# Mutating a minibinder against a glucoamylase CBM20 domain

The target is the CBM20 domain of glucoamylase ARB_02327-1 from Arthroderma benhamiae.

Target sequence: TALPTKNNVRFRLLATTQVGEDVFLVGSIPELGSWDVKKAVPLNADIYADNCHQWYVDIELPTAVAFEYKFIRKRGGEVVWEQDPNRKYTVPQTCGVSGAIKRDTWR

Starting minibinder, 83 residues: NSLYVKPLSSGFKNSYDRQRVRLKKGVVTFSLLTTDGPTRVKAKLTKKQAKKARKSKKFKIRLLARYKLNGRPRYVAVQVYKD

The predicted pose of the binder on its target:
């Protein structure tokens, strides 16, 4: 039986934001928009709370492929990128285990 | 008694205060002001919730509503209630 070529990844970001801001994920691979802000993946804030400023998104990504990414914030058409350097990740290809969590905090 | 929707997520706390809505075929439709402008969002109630919303003088539920942003799904927590 072949190892999985894709895996579900939860990106979890701790970021303090203002009302009307949205957070997006953009990265080097096509699933993350190939660095094109117009194709960036939006994060959810439905569990964002005063005691935990959590943003997240679940996305299926290729395993065993190293890629780079950043978070961006948008407000009223203005885009704010995370500071350098790009974040790096390789999605685990683990036998018998599905799902991965990448935990980040806005820098 | 009118039926209303308001967002509960911090990103929408003051973008749309509350909106009067109608329950049609178990679904309420409302607007969110997103970074890409106004977006229509549908939230489906269960059959039990819809029945209670129609019959009860008091009604208040929390739903997770799905919409698209940049062609991808995004979720917002909303409250649907009578006032």
């Amino acid at each position: 039986t072949a190892l999985p070529t894709k895996n579900n990844v939860r990106f979890r970001l701790l970021a303090t934001t203002q009302v009307g801001e949205d957070v997006f994920l953009v990265g080097s691979i096509p699933e993350l928009g190939s660095w094109d802000v117009k194709k960036a993946v939006p994060l959810n804030a439905d569990i964002y709370a005063d005691n935990c400023h959590q943003w997240y998104v679940d996305i299926e990504l290729p395993t065993a492929v190293a890629f780079e990414y950043k978070f961006i914030r948008k407000r009223g058409g203005e885009v704010v990128w995370e500071q350098d350097p790009n974040r790096k990740y390789t999605v685990p290809q683990t036998c018998g285990v599905s799902g991965a969590i990448k935990r980040d905090t806005w820098r | 008694n009118s039926l209303y929707v308001k967002p509960l997520s911090s990103g929408f706390k003051n973008s749309y205060d509350r909106q009067r809505v109608r329950l049609k075929k178990g679904v309420v439709t409302f607007s969110l002001l997103t970074t890409d402008g106004p977006t229509r969002v549908k939230a489906k109630l269960t059959k039990k919730q819809a029945k209670k919303a129609r019959k009860s003088k008091k009604f208040k539920i929390r739903l997770l509503a799905r919409y698209k942003l940049n062609g991808r799904p995004r979720y917002v927590a909303v409250q649907v209630y009578k006032d």

The target site combines strands, loops and a short helical stretch. It offers acidic side chains (Asp22, Asp46), basic ones (Lys38, Lys74) and nonpolar surface (Val19, Phe24, Val41, Pro42). All structures and binding effects here are computed, and none is measured.

Each mutant is made from the running best and compared with it. Initially that is the starting design, which has no reliably predicted binding mode.

## 1. T35K/Y75R

T35K/Y75R leaves predicted binding as poor as before. The binder gains positive charge in a loop (position 35) and in strand 5 (position 75), but still cannot be placed reliably on the target.

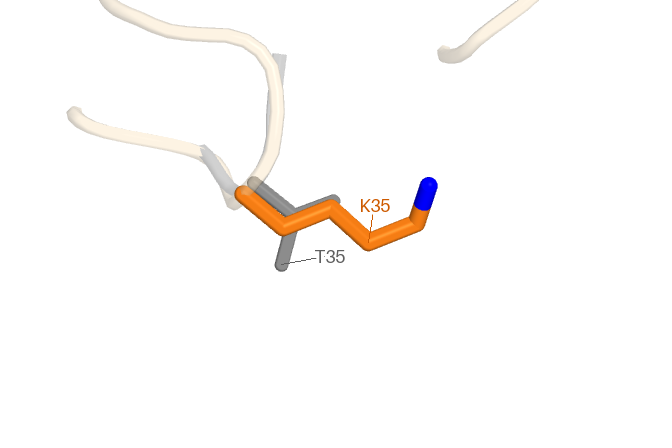
T35K, with the old binder overlaid on the new pose, the old side chain gray and the new orange; target residues, blue in close-ups, are too distant to appear. Each close-up shows one of several predicted models, with close polar atoms joined by dashes; only those that persist from model to model count as bonds in the text.

## 2. T35K/L64T/Y75R

T35K/L64T/Y75R is not expected to enhance affinity either. Adding a small polar threonine in place of leucine in binder strand 4 leaves the interface undefined.

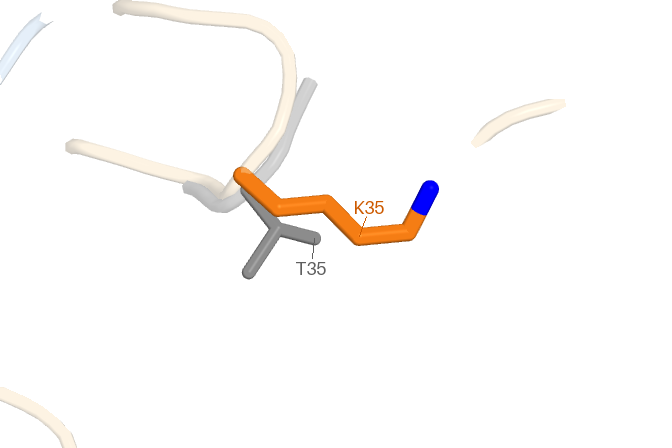
T35K, with the old binder overlaid on the new pose and no target residue in range.

## 3. T35H/N70W

With T35H/N70W, predicted binding is unchanged. Aromatic rings in these binder loops could offer packing surface, but no dependable arrangement emerges.

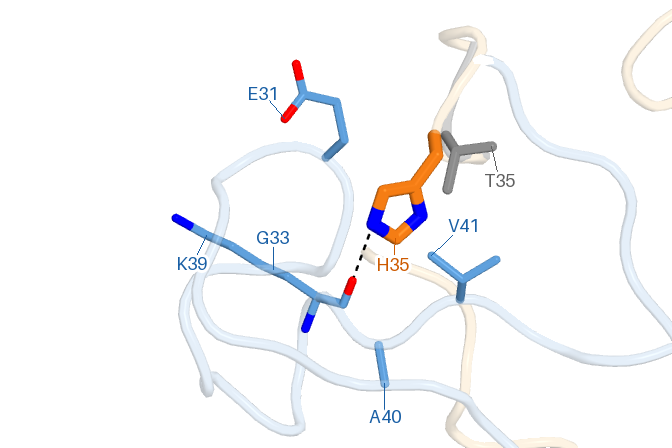
T35H, with the old binder overlaid on the new pose, near target Glu31, Lys39, Ala40 and Val41.

## 4. N14V/L64K/R72K

N14V/L64K/R72K is expected to be an equally poor binder. A loop becomes more hydrophobic, strand 4 gains a charge and strand 5 swaps one basic residue for another, yet the binder's placement stays uncertain.

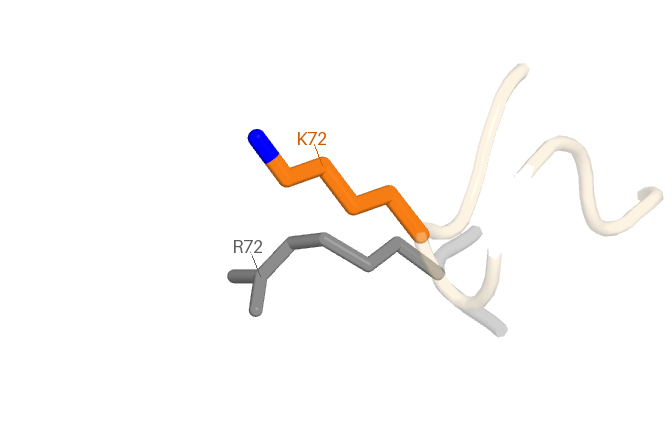
R72K, with the old binder overlaid on the new pose and no target residue nearby.

## 5. S10Q/R72W/R74F

S10Q/R72W/R74F brings no change in predicted binding. Lengthening a polar loop residue and replacing two strand 5 arginines with aromatics yields no trustworthy contacts.

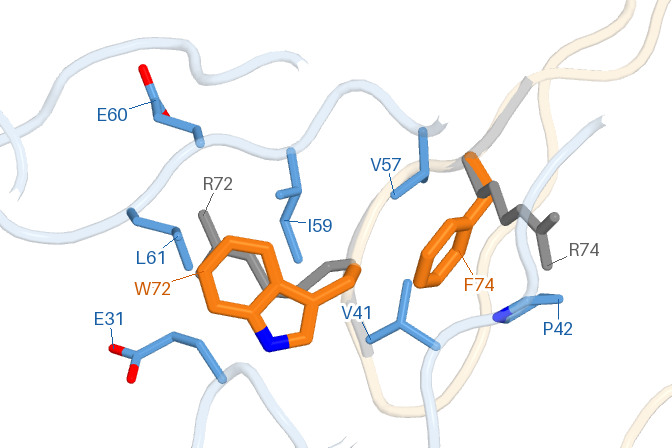
R72W and R74F, with the old binder overlaid on the new pose, near target Glu31, Val41, Pro42 and Ile59.

## 6. R72F/Y75R/Q79E

For R72F/Y75R/Q79E, predicted binding is again no better. Rearranging aromatic and charged groups along strand 5 does not settle the binder, so the starting design remains the running best.

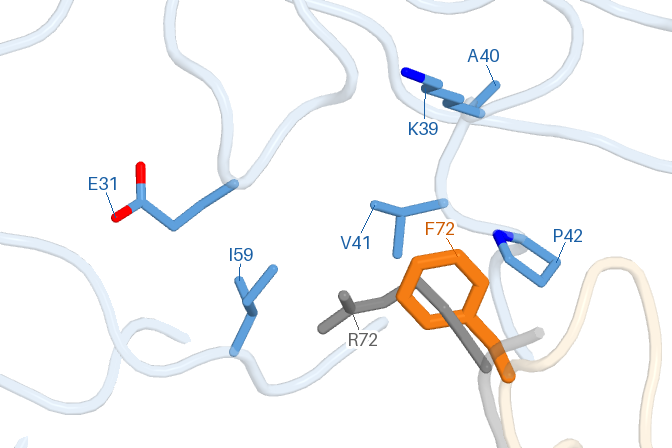
R72F near target Glu31, Lys39, Val41, Pro42 and Ile59.

## 7. F12Y/K13L/L64K

F12Y/K13L/L64K is expected to enhance affinity and becomes the running best. A defined interface now appears. In a binder loop, Tyr12 rests against target Asp22, Asn44, Ala45 and Trp55. Its hydroxyl, which phenylalanine lacks, hydrogen-bonds to the backbone of target Ala45.

Binder Tyr12 and Leu13 also pair their backbones with target Glu21 and Gly20, respectively, while binder Lys64 only grazes target Asp46. L64K did not help in mutant 4, which hints that the loop matters, but no mutation is tested alone.

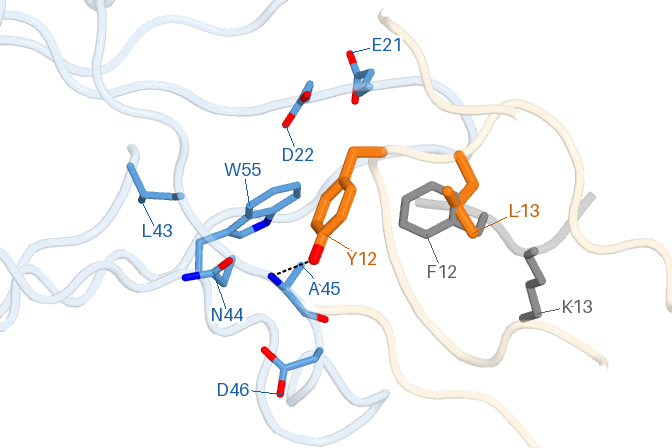
F12Y and K13L, with the old binder overlaid on the new pose, near target Glu21, Asp22, Asn44, Ala45 and Trp55.

## 8. T35S/Y75R

With T35S/Y75R, predicted binding is improved, and both mutations are kept. Binder Thr35 lay against target Gly20 and hydrogen-bonded to Asp22. The smaller serine keeps that bond, adds bonds from its backbone to both residues, and contacts target Lys74.

Binder Arg75 retains the tyrosine's contacts with target Asn44 and Asp46 and adds a hydrogen bond to target Tyr56. Binder Lys64 now forms a salt bridge with Asp46, although binder Tyr12 and Leu13 lose contacts. Positive charge plausibly suits this acidic spot, but Y75R did not rescue earlier mutants, so any benefit seems to depend on context.

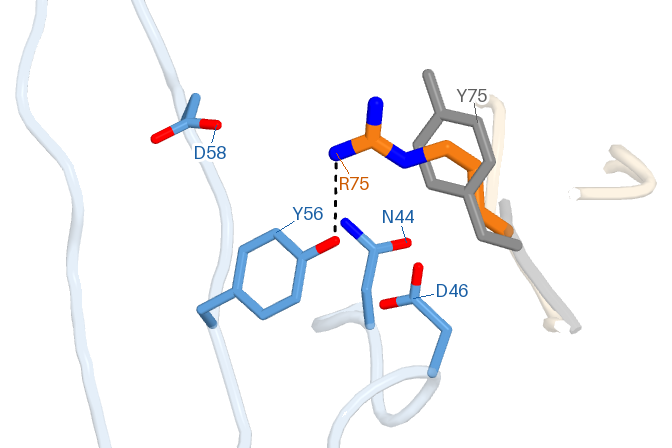
Y75R with target Asn44, Asp46, Tyr56 and Asp58.

## 9. Y16D

Y16D is expected to give a stronger binder and is carried forward. Neither tyrosine nor aspartate at this loop position makes lasting contact with the target. Binder Leu33 newly meets target Val19, but the contacts do not clearly explain the gain.

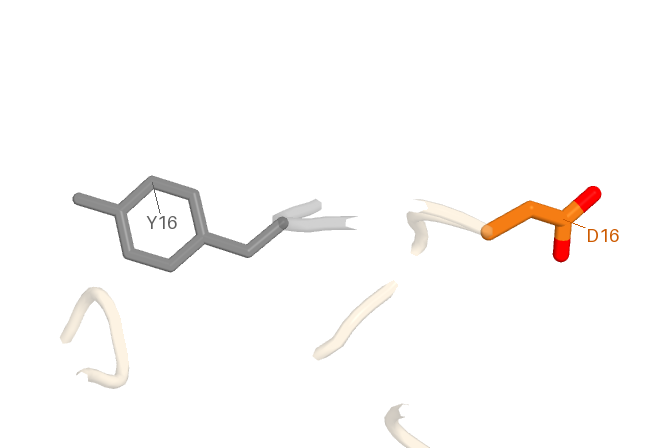
Y16D, with the old binder overlaid on the new pose and no target residue close enough to show.

## 10. L13F/T34L/R75F

L13F/T34L/R75F is expected to reduce affinity sharply and is discarded. Binder loop positions 13 and 34 only brush the target, before and after. At binder position 75, phenylalanine preserves the packing and backbone bonds but loses arginine's salt bridge to target Asp46 and hydrogen bond to target Tyr56.

Losing those polar interactions is a likely cause. However, binder Ser35 also loses its backbone bond to target Gly20, and the loop mutations may contribute.

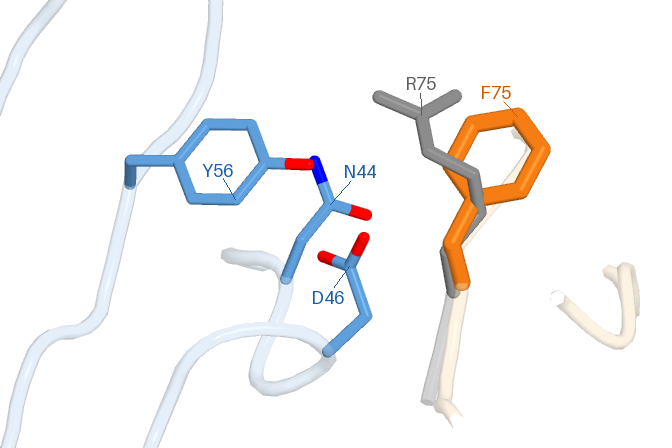
R75F with target Asn44, Asp46 and Tyr56.

## 11. S2D/D17K/P73S

S2D/D17K/P73S improves predicted binding, giving a new running best. Binder positions 2 (strand 1) and 17 (a loop) change charge without engaging the target. In strand 5, Pro73 skimmed target Pro42 and Asn44, whereas Ser73 skims only Asn44. Serine generally fits a strand better than proline, so the benefit may be conformational; the contacts do not account for it.

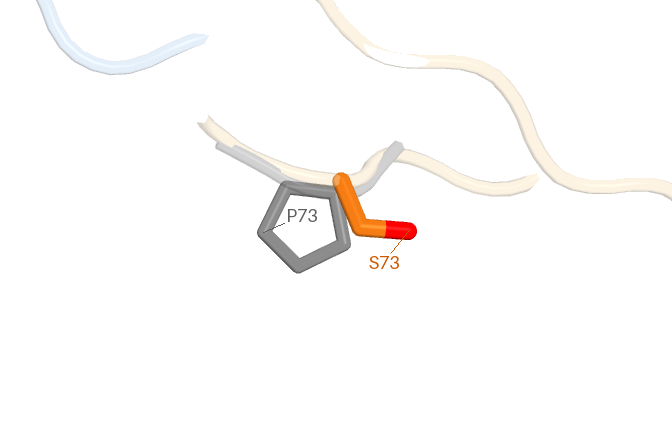
P73S, with no target residue near enough to draw.

## 12. S35Y/R74L

S35Y/R74L is expected to be a weaker binder and is not kept. Binder Tyr35 reaches target Phe24 and Gly76 but gives up serine's side-chain hydrogen bond to target Asp22. In strand 5, Leu74 stays against target Pro42, losing arginine's salt bridge to Asp22 and its bond to the target Leu43 backbone.

Binder Tyr67 also releases Asp22. The penalty may reflect losing these polar contacts without a new charge pair to compensate.

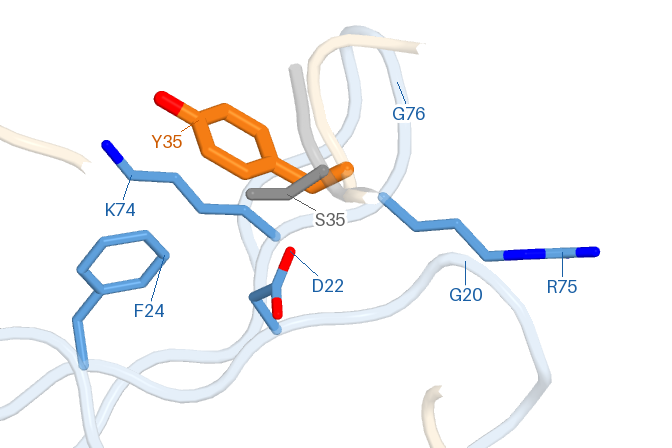
S35Y with target Gly20, Asp22, Phe24, Lys74 and Gly76.

## 13. L13V/S35E/R74V

After L13V/S35E/R74V, predicted binding is essentially unchanged, and the running best stands. Binder Val13 loses leucine's contact with target Gln18, and binder positions 35 and 74 again lose their side-chain bonds to target Asp22.

This time, binder Glu35 forms a salt bridge with target Lys74, and binder Tyr67 keeps its hydrogen bond. Together with new packing from binder Ser9, Ser10 and Ser15, this may offset the losses.

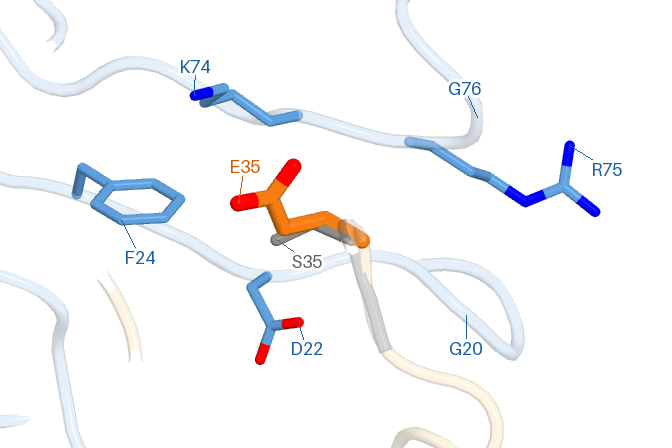
S35E with target Gly20, Asp22, Phe24 and Lys74.

## 14. D2E/K64T/A77V

D2E/K64T/A77V reduces predicted binding and is dropped. Binder position 2 remains out of contact, and Val77 in strand 5 sits against target Asp46 as alanine did. The short, neutral Thr64 loses lysine's packing and salt bridge with Asp46, a plausible but unisolated cause. Binder Arg62, Tyr67 and Asn70 also lose contacts.

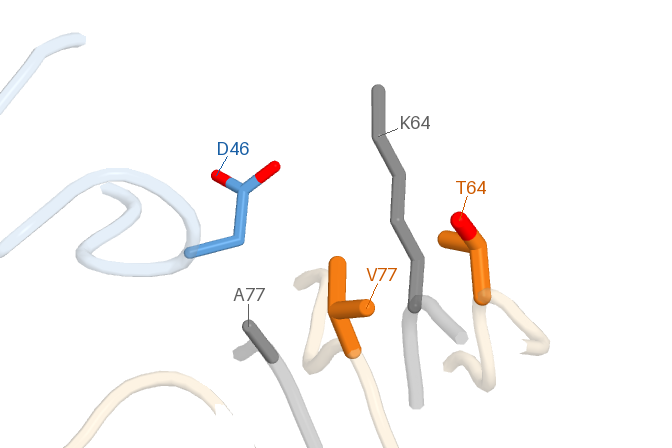
A77V and K64T with target Asp46.

## What this target wants from a binder

The overall best is mutant 11, which carries S2D/F12Y/K13L/Y16D/D17K/T35S/L64K/P73S/Y75R. Its predicted binding is far better than that of the starting design, and its interface is modelled with moderate confidence.

Final sequence: NDLYVKPLSSGYLNSDKRQRVRLKKGVVTFSLLTSDGPTRVKAKLTKKQAKKARKSKKFKIRLKARYKLNGRSRRVAVQVYKD

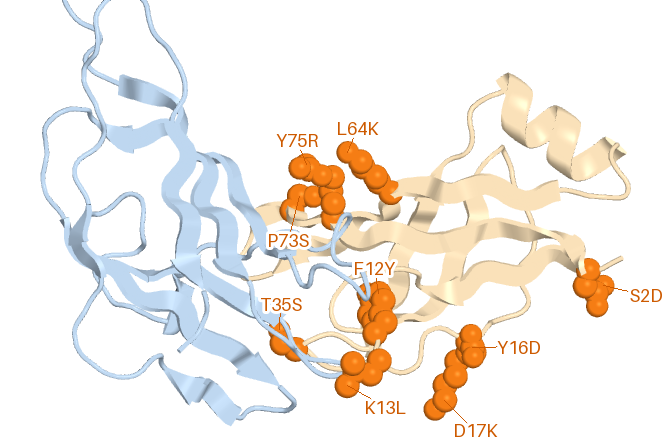
The final complex, with the target pale blue, the binder pale orange and side chains that differ from the start as orange spheres.

The predictions favor long, basic side chains around target Asp46. Binder Lys64 and Arg75 both form salt bridges there, supported by Arg62 and Ala77, and Arg75 also bonds to target Tyr56.

Around target Asp22, they favor hydrogen-bond donors: binder Ser35, Tyr67 and Arg74. A combination including binder Glu35 and Val74 is tolerated, perhaps through pairing with target Lys74. Nearby, binder Leu69 supplies nonpolar packing against target Phe24 and Pro42, while binder Asn70 and Arg72 engage the target stretch from Val37 to Pro42.

Binder Tyr12 and Leu13 arrive with the first defined interface, although Tyr12 has no persistent contact in the final model. Asp16 and the S2D/D17K/P73S set are favored for reasons the contacts leave open.

The predictions disfavor combinations that remove the positive charge at binder position 64 or 75, or that strip polar partners from target Asp22 without compensation.